Client: How does a small helical binder grip a site made largely of loops, where greasy side chains alternate with polar backbone groups? The target is canine WAP four-disulfide core domain protein 2, and the minibinder has 83 residues.

Target sequence: GEVEKTGVCPQLQADLNCTQECVSDAQCADNLKCCQAGCATICHLPNEKEGSCPQVNTDFPQLGLCQDQCQVDSHCPGLLKCCYNGCGKVSCVTPIF

Starting binder: GLKEEKKAFELIVQMFKEIAQDVVQIKDEKELERIGREFFEQIIKFLKKKGFSSKTIEEMKKNEDKFISIFLSLIEEEKRKKQ

Structure prediction before any mutation:
């Protein structure tokens, strides 16, 4: 078998059109996983929490924790998302909407 | 001048907002204060590099404790969003 990408698919709302976008994670770009949405299979980010990561201002010096604190949103407590920071590492931050 | 000091103040706060986002998971206030003071030194170096006058830089340094207090408040604000 193929190596499965890291993370766990979120619970997706059923797609009544039964779209078959993928059959394995390998068919999905980047870090996307092949996830079930009812009868459909679609490429989706794993364990993604609501909201978006804040943009990092590249005009400033390297600001932030310079060591990875997470890999995916589910590693972060509560509503925090795993986002890149000014140091080029990932940390748990409050999402924006 | 006063315009330059306002611009420097706003940049410092903006940079601390980005740091605050990055440290919301840290609960130890003593550690957060240490982080704030460490980054304040980097922020001052950045302002010098941007060409702010020595007078403005000295004024910002005099207000370090105020900026650390603002930093801690910004962190609390970040913790309260959507929680």
């Amino acid at each position: 078998g193929e190596v499965e990408k890291t993370g766990v698919c979120p619970q997706l709302q059923a797609d009544l059109n039964c779209t078959q976008e993928c059959v394995s994670d390998a068919q999905c770009a980047d870090n996307l996983k092949c996830c079930q949405a009812g009868c459909a299979t679609i490429c989706h980010l794993p364990n993604e929490k609501e909201g978006s990561c804040p943009q990092v201002n590249t005009d400033f010096p390297q600001l932030g924790l310079c060591q990875d604190q997470c890999q995916v949103d589910s590693h972060c407590p509560g509503l925090l998302k795993c986002c890149y920071n000014g140091c080029g590492k990932v940390s748990c931050v409050t999402p924006i909407f | 001048g006063l315009k330059e000091e306002k611009k420097a103040f706003e940049l410092i706060v903006q940079m601390f907002k980005e740091i605050a986002q990055d440290v919301v998971q840290i609960k130890d206030e003593k550690e957060l204060e240490r982080i704030g003071r460490e980054f304040f030194e980097q922020i001052i170096k950045f302002l010098k590099k941007k060409g702010f006058s020595s007078k403005t830089i000295e004024e910002m340094k005099k207000n370090e404790d105020k900026f650390i207090s603002i930093f801690l408040s910004l962190i609390e604000e970040e913790k309260r969003k959507k929680q």

Consultant: It has to cover nonpolar surface without stranding polar groups. All structures and binding verdicts here are computed rather than measured.

Client: The opening round is E18Q/Q25L. Binder E18, in helix 1, touches target N57 and F60 and hydrogen-bonds to the N57 backbone. Binder Q25, in a loop, meets target P77 and C92. Is predicted binding tighter or looser?

Consultant: Slightly tighter, so this becomes the running best. Q18 keeps the backbone bond and rests against target V56, L25 adds target L80, and binder Q42 reaches target L63. Leucine plausibly suits that nonpolar patch, but neither edit can be credited alone.

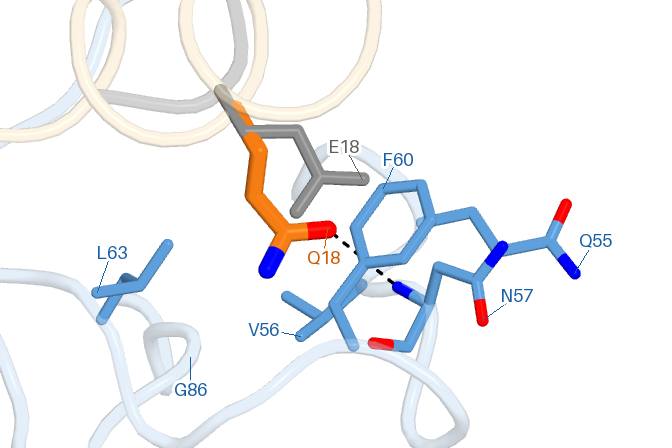
E18Q is shown with the old side chain gray, the new one orange, and target residues including V56, N57 and F60 blue. In every panel, a dashed line is a polar contact in that particular model; the discussion ignores those that don't recur across predictions.

Client: Binder M15, in helix 1, lies against target F60, P61 and L63. Would M15Y tighten or loosen the modelled grip?

Consultant: Loosen it, so methionine stays. The tyrosine cannot be placed with confidence, which leaves no contacts to explain the loss. A rigid ring may fit poorly where a flexible chain does well.

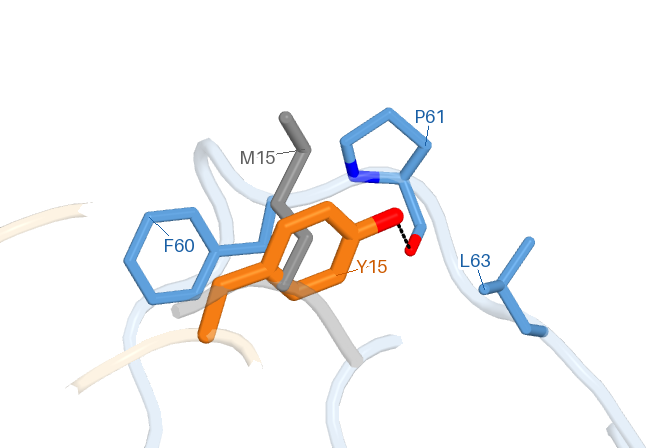
M15Y is shown beside target F60, P61 and L63.

Client: Binder F39, in helix 2, contacts target L63 and G64. Is F39D expected to improve binding, or is it a liability?

Consultant: It improves predicted binding and joins the running best. D39 still touches L63 and now hydrogen-bonds to the G64 backbone. Binder I26 gains target L65, although binder D22 loses its hydrogen bonds to target N85 and the L65 backbone. Glycine leaves its backbone accessible, and a carboxylate probably partners it better than a phenyl ring can.

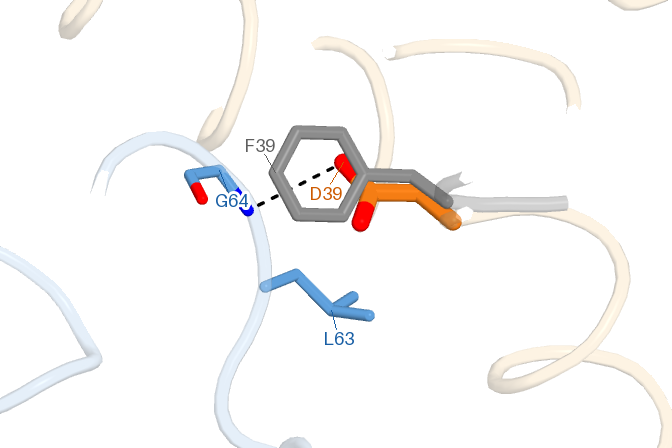
F39D is shown beside target L63 and G64.

Client: Binder Q42, in helix 2, touches target L63. Characterise the computed outcome of Q42M.

Consultant: Essentially unchanged binding, so the edit is not kept. Methionine also touches L63, and binder D22 settles against target S91. Extra hydrophobicity here seems to buy little.

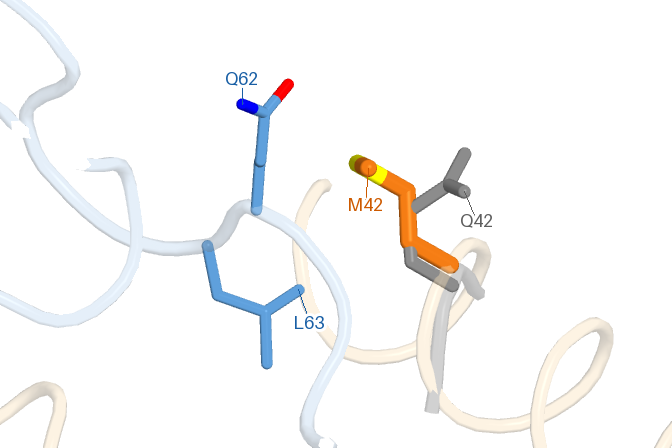
Q42M is shown near target Q62 and L63.

Client: Binder E58, in helix 3, has no stable contact with the target. Is E58K bad news for predicted binding?

Consultant: No, neither good nor bad, and E58 stays. Lysine makes no lasting contact either, which probably explains why reversing the charge matters so little. Shifts elsewhere, including a hydrogen bond from binder E78 to target T94, bring no net gain.

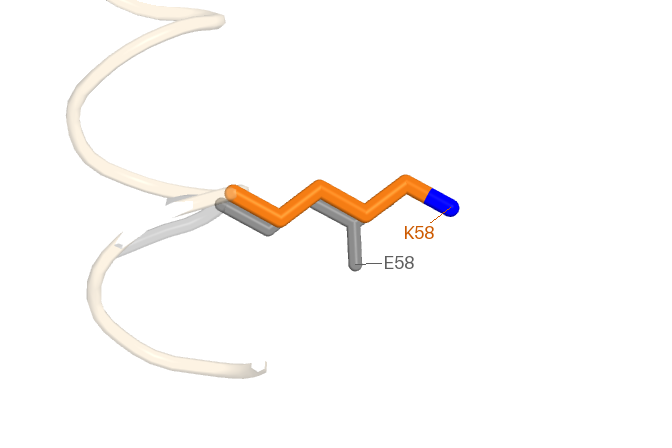
E58K is shown with no target residue close enough to draw.

Client: Binder D39 touches target L63 and bonds to the G64 backbone. Tighter or looser binding in the model after D39Y?

Consultant: Looser, so aspartate stays. Tyrosine lies along target P61, Q62 and L63 and bonds to the P61 backbone instead. Meanwhile, binder M15, D22 and V23 lose their packing against target L63, N85 and L65, respectively. Both aromatics fare worse than aspartate, suggesting that this spot favors a short partner for G64.

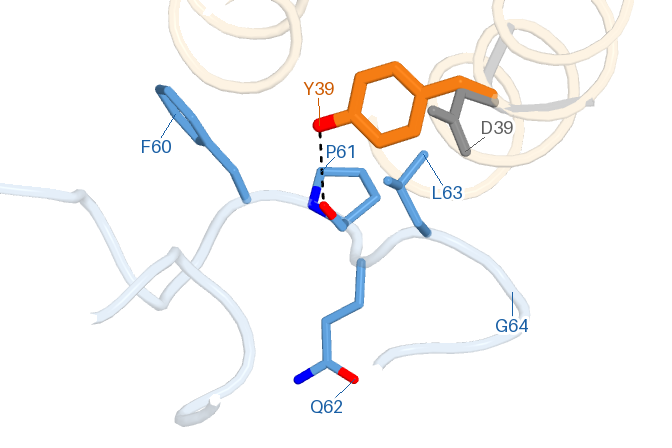
D39Y is shown with target F60, P61, Q62, L63 and G64.

Client: Binder V23, at the end of helix 1, rests on target L65. Would V23M tighten or loosen the predicted grip?

Consultant: Tighten it, and the running best takes it on. M23 covers target G64 as well as L65, although binder M15 slips off target L63. The longer nonpolar chain likely reaches surface that valine cannot.

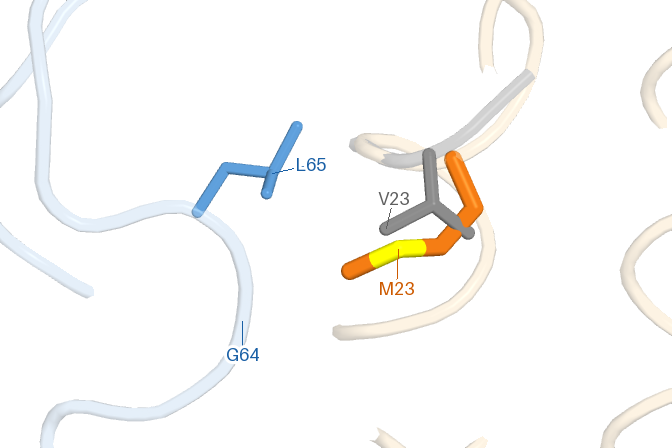
V23M is shown beside target G64 and L65.

Client: Binder M15 now touches target F60 and P61. Does M15A improve computed binding, or is it a liability?

Consultant: It's a liability, and it is dropped. Alanine keeps F60 but misses P61, and binder L11 and Q14 also lose F60. Binder F46 picks up target D59 and F60 without making up the difference. Taken with M15Y, this suggests a need for both reach and flexibility.

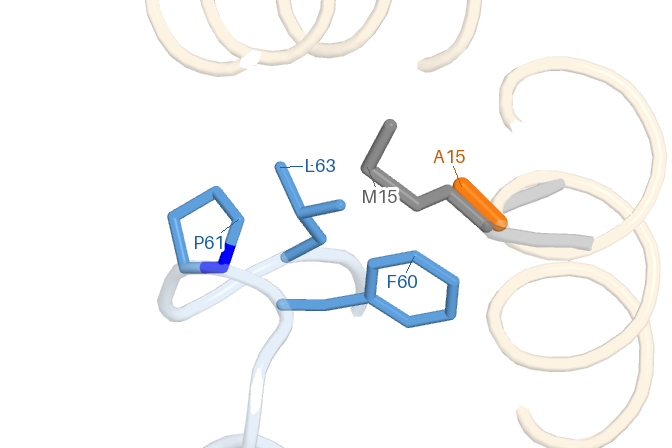
M15A is shown near target F60, P61 and L63.

Client: Binder K6, in helix 1, makes no consistent target contact. Characterise the predicted outcome of K6M.

Consultant: Binding is about the same, and lysine stays. Methionine finds no steady partner either, so the position probably lies outside the interface. Binder Q83 gains target L80 to no evident benefit.

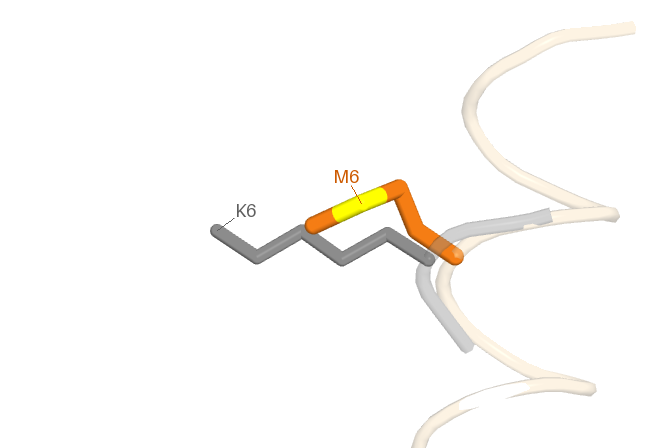
K6M is shown with no target residue near enough to appear.

Client: Binder Q18 touches target V56 and hydrogen-bonds to the N57 backbone. Is Q18M bad news for modelled binding?

Consultant: Yes, very bad news, and glutamine stays. Methionine contacts target V56, F60 and G86, but its side chain gives up the backbone bond. Binder Q14 also loses target F60, and binder M15 loses target P61. Glutamate and glutamine both make that bond, so it is probably an anchor that greasy contact cannot replace.

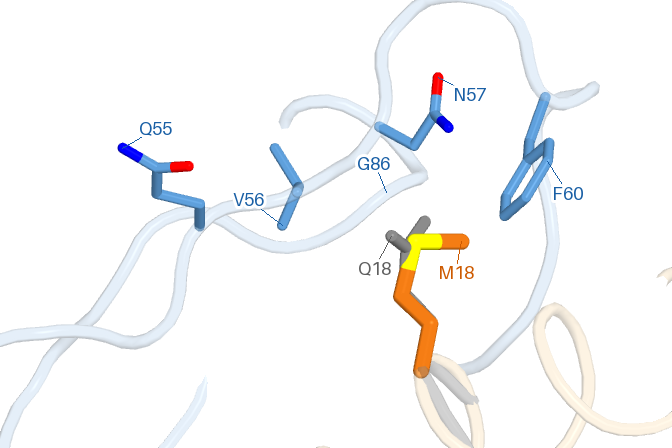
Q18M is shown among target residues including V56, N57, F60 and G86.

Client: This round is I26F/F46V. Binder I26, in a loop, touches target L65, and binder F46, in helix 2, touches target P61. Is binding expected to be tighter or looser?

Consultant: Looser, so neither is kept. Both new residues retain those partners, while binder Q18 gains target F60 and binder D22 packs against target S91. The contacts don't explain the decline, and this round cannot separate the two edits.

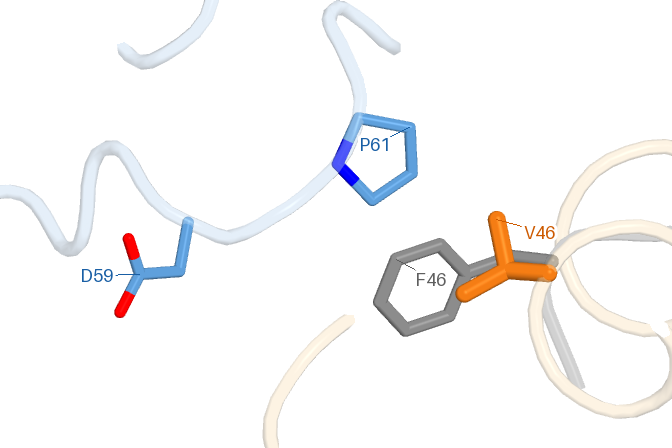
F46V is shown near target D59 and P61.

Client: Would F46M alone, replacing the binder ring that lies on target P61, tighten or loosen the predicted grip?

Consultant: Loosen it, so phenylalanine stays. Methionine still reaches P61, and binder Q18 and K82 gain target F60 and L80, respectively. Aromatic faces often stack well against proline, which may be what both methionine and valine lack.

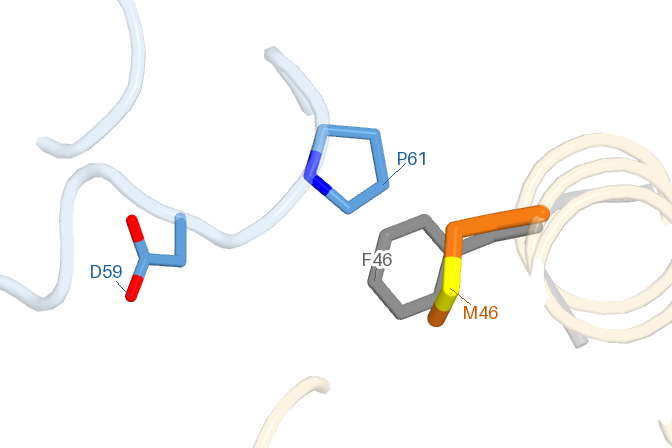
F46M is shown beside target D59 and P61.

Client: Binder Q14, in helix 1, leans on target F60. Does Q14I improve predicted binding, or is it a liability?

Consultant: It's probably a liability, and Q14 stays. Isoleucine still meets F60, as binder Q18 now does, but binder M15 loses target P61. The branched side chain may disturb its neighbour's fit, though that is tentative.

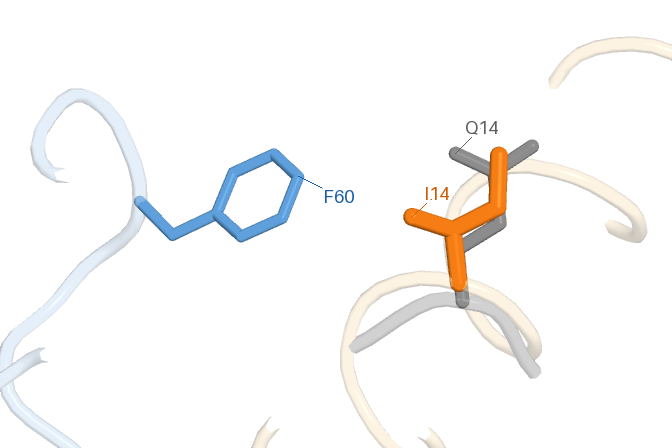
Q14I is shown beside target F60.

Client: Binder K81, in the tail after helix 3, touches target T94. Is K81S bad news for computed binding?

Consultant: No, neither good nor bad, so the running best stands. Serine only grazes T94, while binder D22 and K82 gain hydrogen bonds to the target backbone at L65 and L79, respectively. These may compensate, or the lysine contact may simply matter little.

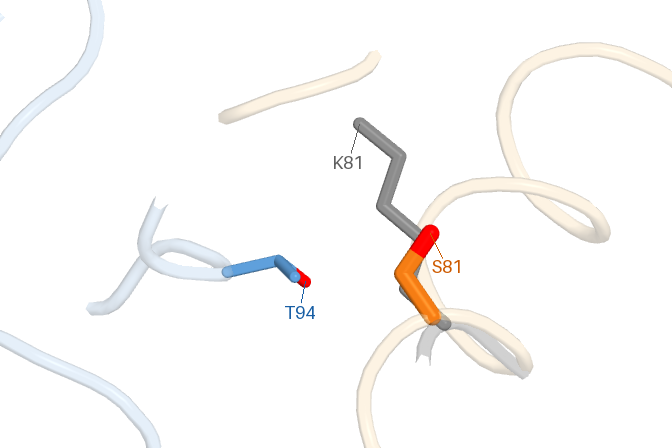
K81S is shown near target T94.

Client: Which design comes out best overall?

Consultant: The one carrying E18Q/V23M/Q25L/F39D. Its predicted binding is far better than the starting binder's, with moderate confidence in the modelled interface.

Its sequence is: GLKEEKKAFELIVQMFKQIAQDMVLIKDEKELERIGREDFEQIIKFLKKKGFSSKTIEEMKKNEDKFISIFLSLIEEEKRKKQ

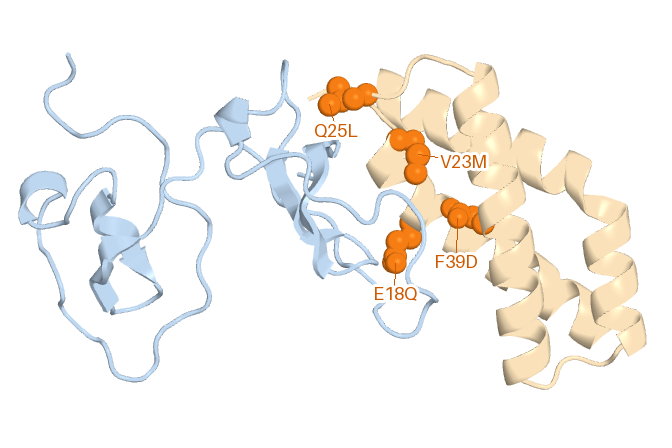
The whole final complex is shown with the target pale blue, the binder pale orange, and side chains that differ from the start as orange spheres.

Client: What does this target want from a binder?

Consultant: The predictions favor polar partners for its loop backbone, surrounded by well-fitted nonpolar groups. Binder Q18 bonds to target N57, and the short binder D39 to target G64. Around them, the models favor methionine at binder position 15 against target F60 and P61, methionine at 23 over target G64 and L65, and phenylalanine at 46 on target P61. Leucine at 25 seems suited to target P77, L80 and C92, though its evidence comes from a paired edit, and glutamine is probably worth keeping at 14.

The edits at binder positions 6, 42, 58 and 81 make little predicted difference. The models argue against aromatics at 39, a tiny side chain or bulky ring at 15, removing the ring at 46 and, most strongly, trading the hydrogen bond at 18 for more hydrophobic contact.